Side-chain replacements in a nanobody against a bacterial transporter

The starting design was a 115-residue nanobody (VHH) that the model could not place with confidence on its target, a bacterial transporter sequence that may be one domain of the full protein. All structures and binding effects were computed, not measured, and experiments might show something different.

Target sequence: MHAAGPKNPLHGITLQMIVTQLVEHYGWEMLGRMIPINCFNWQPSIKSSLVFLRRTPWARDKVEALYLDSLPDMKAGEQGKEQDSGEDALKES

Starting nanobody: QLQLVESGGGLVQAGGSMRLSCAASRNSGGFEMGWHRQAPGKQRELVAKIFDEFTLYADSVKGRFTISRDNTKNTVYLQMNSLKVEDTAVYYCAALVMEEIKFYWGQGTQVTVSS

This is the structural model for those sequences.
Amino acid sequence: MHAAGPKNPLHGITLQMIVTQLVEHYGWEMLGRMIPINCFNWQPSIKSSLVFLRRTPWARDKVEALYLDSLPDMKAGEQGKEQDSGEDALKES
Amino acid sequence: QLQLVESGGGLVQAGGSMRLSCAASRNSGGFEMGWHRQAPGKQRELVAKIFDEFTLYADSVKGRFTISRDNTKNTVYLQMNSLKVEDTAVYYCAALVMEEIKFYWGQGTQVTVSS
């Protein structure tokens, strides 16, 4: 049973945050298979995706629905290190 | 309308293995399918999910659990190896039907890992 929460579960969450987190969790390739729109499949970037989604309500609805479904998964996998490879790891240069 | 039926749970000793199955009531090709679990007093958490050739795993199960599917049987499997007491939970099969943007759950199967 879904508990009564905020009226808008996306309150305070920008579309940029949504797309960024989905891409981090799924990757562009899987995301583009799940929601087959060109901005996820052809030269994808955060910027181009935001331009398209802001103009395209049906696509934005799908992306927001996927985000809400994925929230528990992403929070469980995201809590941890704030390790933003600030130092040059020998294995990555 | 989609029904998901889990099977394969039960009692197993730590270090052992168990395989869960989830049969979908209709053609499940193109669905994101997966497994979640809920231990007593904890929130339900993702274990693994599969969509087409893509798989994702929770960090706590990587290397020990493997998700797979057989589209000819509309069934997804979770092979659980090297089981630990902390893997004890009710395991739920889940499906996201993107065409409907709708999430479906099974009724769950208990997995109990004894030390």

Residues were numbered sequentially along each chain, without an antibody numbering scheme. Each variant carried one replacement in the binder and was compared with the template, meaning the best design up to that point.

(1) Tyrosine in place of Phe51, in CDR2, made the nanobody less likely to bind, by the model. The replacement added only a hydroxyl to the aromatic ring. Neither design had a reliable placement on the target, so the loss could not be traced to a contact.

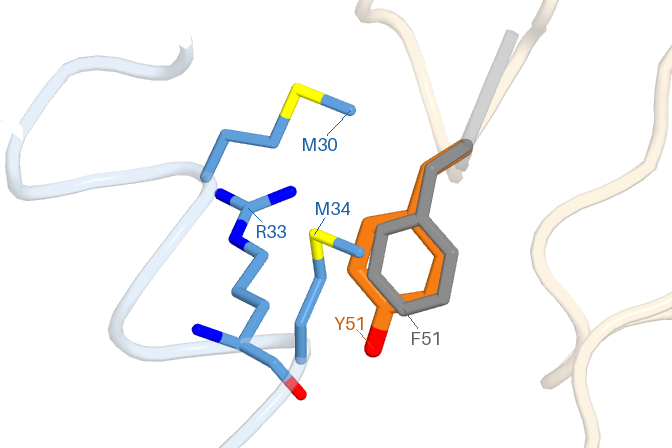
Tyrosine (orange, new) in place of binder Phe51 (gray, old), with target Met30, Arg33 and Met34 in blue. Each close-up shows one of several predicted models, with close polar atoms joined by dashes; the text follows the consensus of the predictions, so the two can differ.

(2) With histidine in place of Phe51, predicted affinity fell. The binding mode remained unresolved. Histidine and tyrosine both have more polar rings than phenylalanine, which suggested that this position favored a purely hydrophobic one.

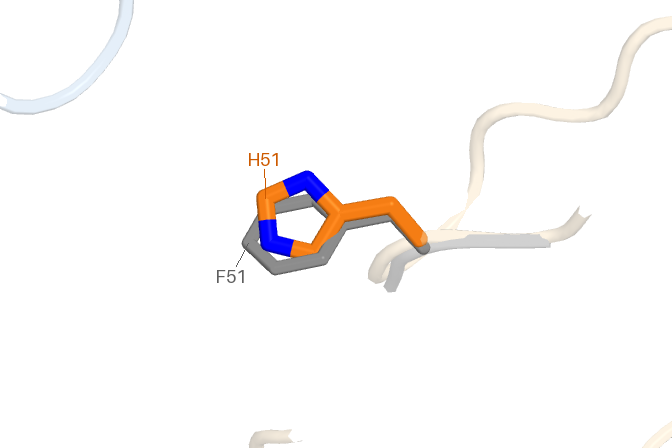
Histidine in place of binder Phe51, with the old binder laid onto the new pose and no target residue near enough to draw.

(3) Aspartate in place of Lys49, also in CDR2, gave a variant predicted to bind more weakly. A long, positively charged side chain became a short, negative one. Without a dependable pose, there were no contacts to show whether charge or reach mattered more.

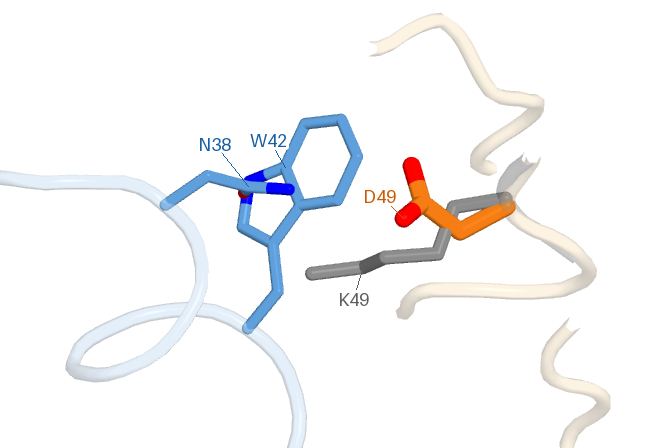
Aspartate in place of binder Lys49, with target Asn38 and Trp42 and the old binder laid onto the new pose.

(4) In CDR3, tyrosine in place of Ile101 lowered predicted affinity. A compact aliphatic side chain gave way to a larger ring with a polar tip. The nanobody still had no settled position, leaving the structural cause unknown.

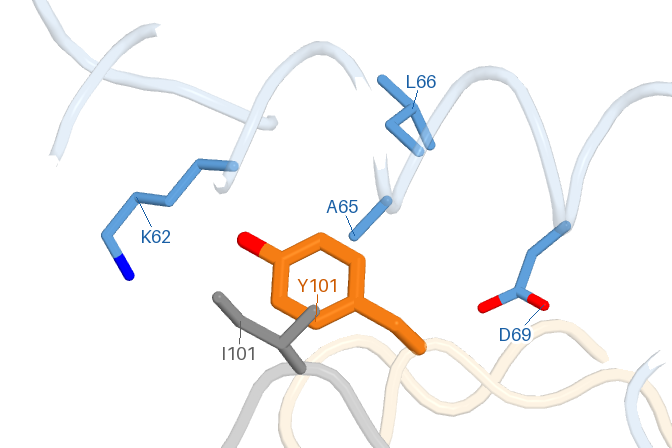
Tyrosine in place of binder Ile101, with target Lys62, Ala65, Leu66 and Asp69.

(5) Valine in place of Lys49 left the binder less likely to bind, by the model, and the starting design remained the template. The pose was again uncertain. Since an acidic and a hydrophobic residue had both fared worse, lysine's length or positive charge appeared useful.

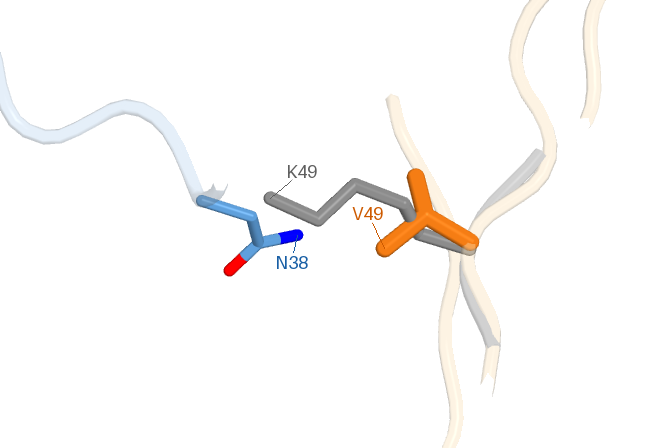
Valine in place of binder Lys49, with target Asn38 and the old binder laid onto the new pose.

(6) With methionine in place of Glu32, in CDR1, predicted affinity rose, and this variant became the template. The nanobody now took a defined position, with its Met32 resting against Tyr26 and Met34 on the target's helical surface. A flexible, nonpolar side chain probably suited this hydrophobic patch better than a carboxylate, which is costly to remove from water.

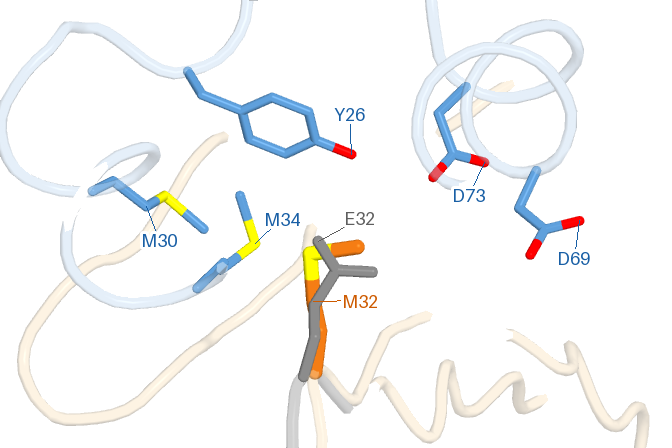
Methionine in place of binder Glu32, with target Tyr26, Met30, Met34, Asp69 and Asp73.

(7) Leucine in place of Phe54, in CDR2, gave a variant predicted to bind more tightly, and it was carried forward along with Met32. The pose shifted, but leucine lay against target Glu29, Met30 and Arg33, just as phenylalanine had. The contacts therefore did not explain the gain, although the smaller side chain may have fitted more comfortably along the helix.

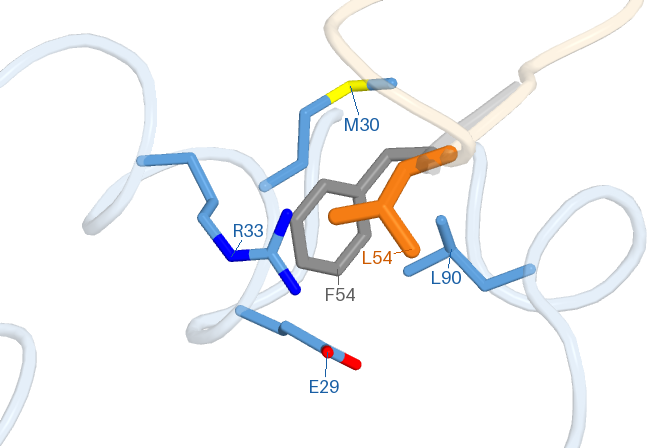
Leucine in place of binder Phe54, with target Glu29, Met30, Arg33 and Leu90 and the old binder laid onto the new pose.

(8) Arginine in place of Leu56, in CDR2, caused a large fall in predicted affinity. Leucine had touched target His25, Tyr26 and Met30. Arginine stayed against Tyr26 and Met30 and hydrogen-bonded to the target backbone at Glu24 and His25, but the pose moved. Binder Lys49 and Ile101 gained packing with target His25 and Leu66, respectively, while binder Leu46 left target Asp73 and Lys49 lost its hydrogen bond to Tyr26. The new contacts apparently did not repay that disruption.

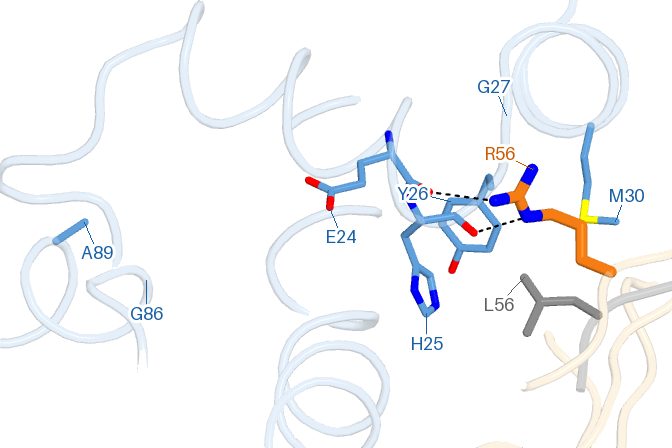
Arginine in place of binder Leu56, with target residues including Glu24, His25, Tyr26 and Met30.

(9) With isoleucine in place of Leu54, the nanobody was predicted to bind far more weakly. Contact with target Glu29 and Met30 persisted in a shifted pose, but the side chain no longer reached Arg33. Isoleucine is the same size as leucine and branches closer to the backbone, so shape was the likely cause.

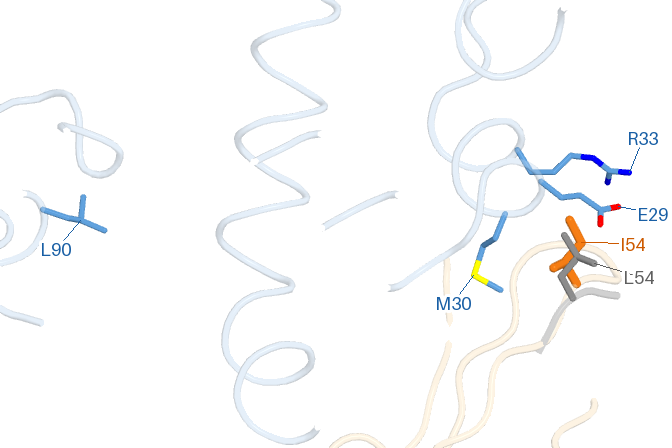
Isoleucine in place of binder Leu54, with target Glu29, Met30, Arg33 and Leu90.

(10) Valine in place of Leu54 made binding much less likely, by the model. Valine kept leucine's partners, target Glu29, Met30 and Arg33, but the interface rearranged around it. Binder Lys49 traded its hydrogen bond to target Tyr26 for packing against His25 and Met30, and binder Leu56 lost target His25. Binder His36 met target Asp73, and binder Glu53 moved away from the like charge of target Glu29, evidently without compensating. As with isoleucine, branching next to the backbone may have changed how the loop sat.

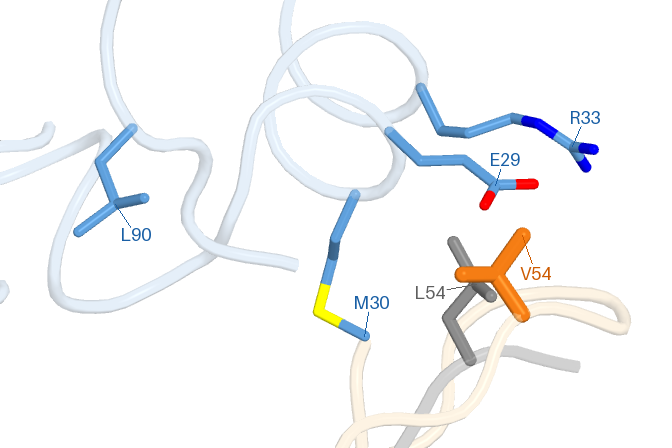
Valine in place of binder Leu54, with target Glu29, Met30, Arg33 and Leu90.

(11) When arginine stood in place of Leu54, predicted affinity dropped steeply. The model could no longer position the nanobody reliably. Although target Glu29 offered an opposite charge, a long cationic side chain was probably a poor match for leucine's other neighbors on the target, hydrophobic Met30 and positive Arg33.

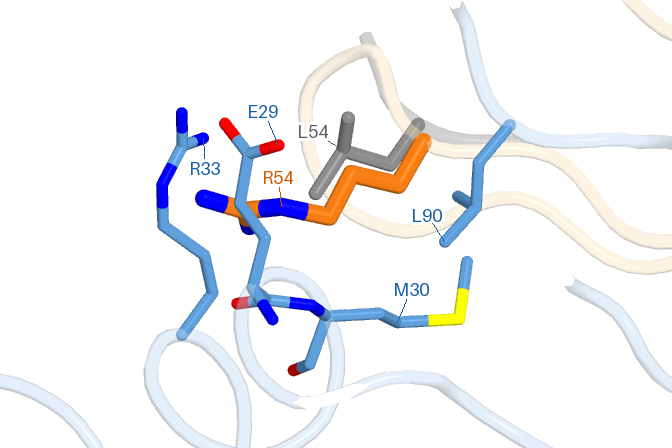
Arginine in place of binder Leu54, laid onto the earlier pose, with target Glu29, Met30, Arg33 and Leu90.

(12) Isoleucine in place of Asp52, in CDR2, produced a variant predicted to bind much more weakly. Aspartate had formed a salt bridge with target Arg33, which a hydrocarbon side chain cannot do, and the variant had no well-defined pose. That charge pair seemed to help anchor the loop.

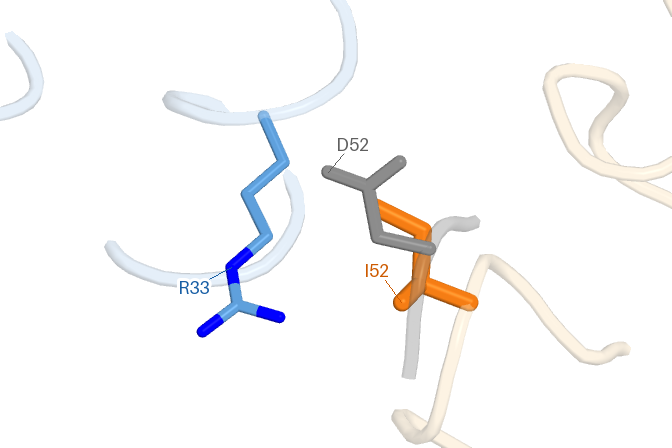
Isoleucine in place of binder Asp52, with target Arg33.

(13) With glutamine in place of Phe103, in CDR3, predicted affinity rose sharply, and the variant became the template, retaining Met32 and Leu54. Phenylalanine had pressed against target Asp69, whereas glutamine only grazed it in a shifted pose. Less contact was better here, perhaps because the bulky ring had shielded the carboxylate from water or hindered the seating of the rest of the binder.

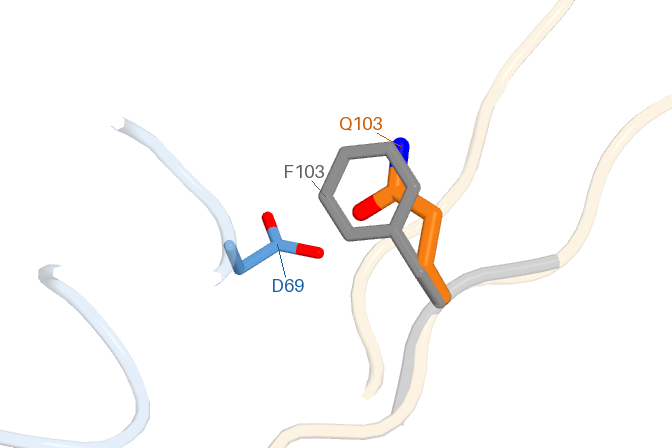
Glutamine in place of binder Phe103, with target Asp69.

(14) Asparagine in place of Met98, also in CDR3, made the nanobody far less likely to bind, by the model. Asparagine preserved the contact with target Met34 and added a hydrogen bond to its backbone. Elsewhere, however, binder Phe51 lost target Met30 and binder Ile101 lost target Lys62. The longer, nonpolar methionine seemed to support packing that was worth more than the added bond.

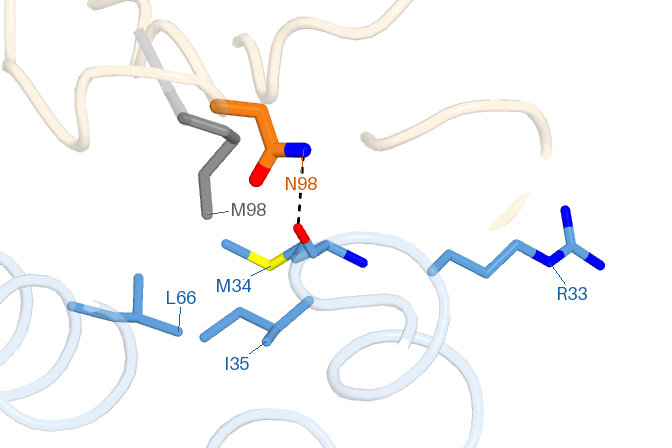
Asparagine in place of binder Met98, with target Arg33, Met34, Ile35 and Leu66.

(15) Phenylalanine in place of Lys49 greatly reduced predicted affinity. In the template, lysine hydrogen-bonded to target His25 and Tyr26 and lay against Asp73, forming a salt bridge with it. A phenyl ring could supply none of these polar interactions, and the placement became uncertain. Together with the aspartate and valine variants, this pointed to a need for a long side chain with a positive tip.

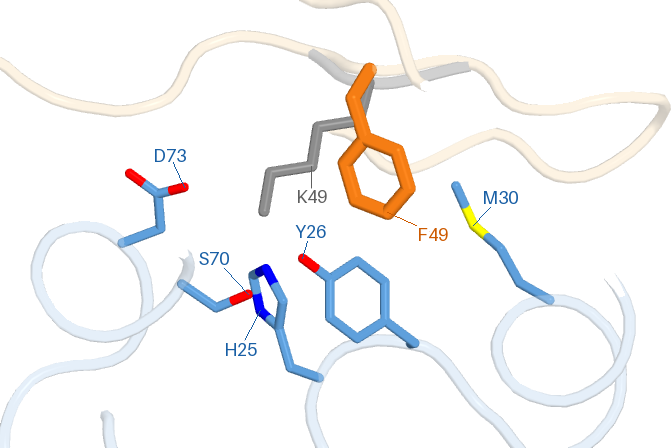
Phenylalanine in place of binder Lys49, laid onto the earlier pose, with target His25, Tyr26, Met30, Ser70 and Asp73.

(16) With glycine in place of Met32, the binder was predicted to bind far more weakly. Methionine had nestled among target Tyr26, Met30 and Met34, while glycine made no lasting contact. Binder Lys49 also lost its hydrogen bonds to target His25 and Tyr26, and instead simply leaned on Tyr26. Merely removing the original glutamate's charge thus appeared insufficient, and the patch probably needed filling.

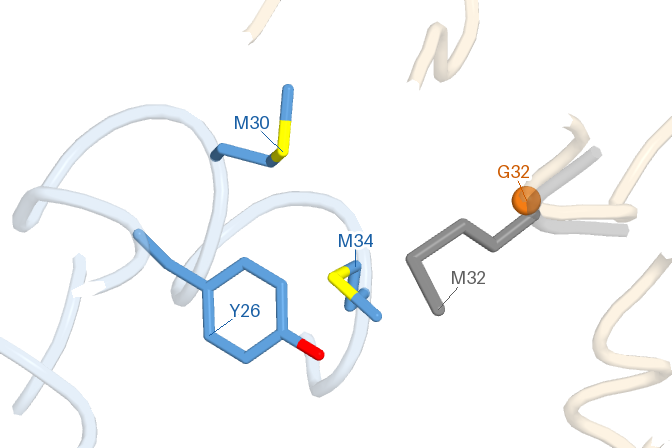
Glycine in place of binder Met32, with target Tyr26, Met30 and Met34.

(17) Proline in place of Leu96, in CDR3, sent predicted affinity down markedly. Leucine had rested against target Asp69, but proline met target Ala65 in a different binding pose. Proline restricts the backbone and lacks an amide hydrogen, so it may have reshaped the base of the loop.

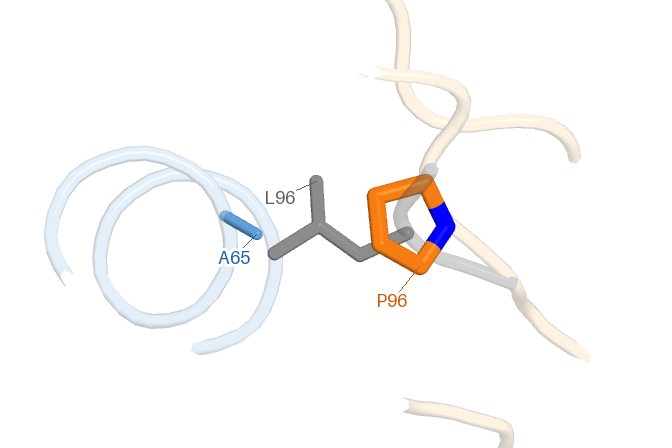
Proline in place of binder Leu96, with target Ala65 and the old binder laid onto the new pose.

The best design overall was variant 13, with methionine in place of Glu32, leucine in place of Phe54 and glutamine in place of Phe103. It had a confidently modelled interface and was predicted to bind far more tightly than the starting nanobody.

Final nanobody: QLQLVESGGGLVQAGGSMRLSCAASRNSGGFMMGWHRQAPGKQRELVAKIFDELTLYADSVKGRFTISRDNTKNTVYLQMNSLKVEDTAVYYCAALVMEEIKQYWGQGTQVTVSS

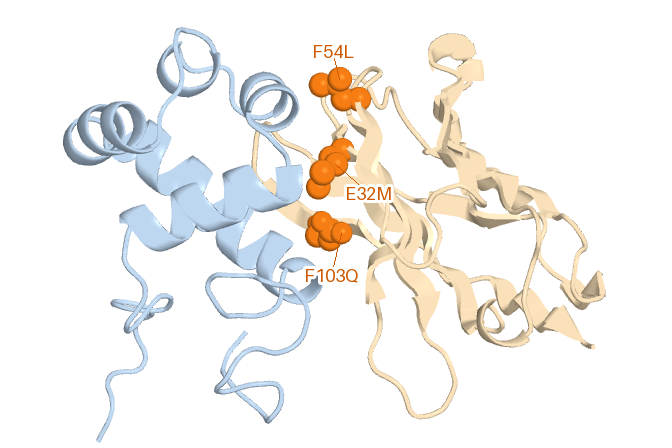
The final complex, with the target in pale blue, the binder in pale orange and the side chains that differ from the start as orange spheres.

On this largely helical site, the predictions favored a binder that covered target Tyr26, Met30 and Met34 with nonpolar side chains. Binder Met32, Phe51, Leu54, Leu56 and Met98 provided that cover. Shape mattered as well as hydrophobicity, since position 54 did best with leucine, less well with phenylalanine and poorly with isoleucine or valine. Binder Leu96 extended the interface to target Asp69, and binder Ile101 to target Lys62 and Ala65.

Around the hydrophobic patch, the predictions favored complementary charges. Binder Lys49 paired with target Asp73 while hydrogen-bonding to His25 and Tyr26, and binder Asp52 paired with target Arg33. Binder Glu53 also bridged to Arg33, despite lying near target Glu29, and framework His36 and Leu46 of the binder contacted Asp73, but these positions were never varied. At binder position 103, beside target Asp69, polar glutamine was preferred to a bulky hydrophobic ring.

The predictions argued against removing the binder's charges at positions 49 and 52, placing arginine at 54 or 56, using glutamate or glycine at 32, shortening Met98 to a polar residue, or putting proline at 96. More polar rings at 51 and tyrosine at 101 were also disfavored, though they were tested only before a defined pose emerged. New hydrogen bonds to the target backbone did not raise predicted affinity when they came at the expense of established contacts.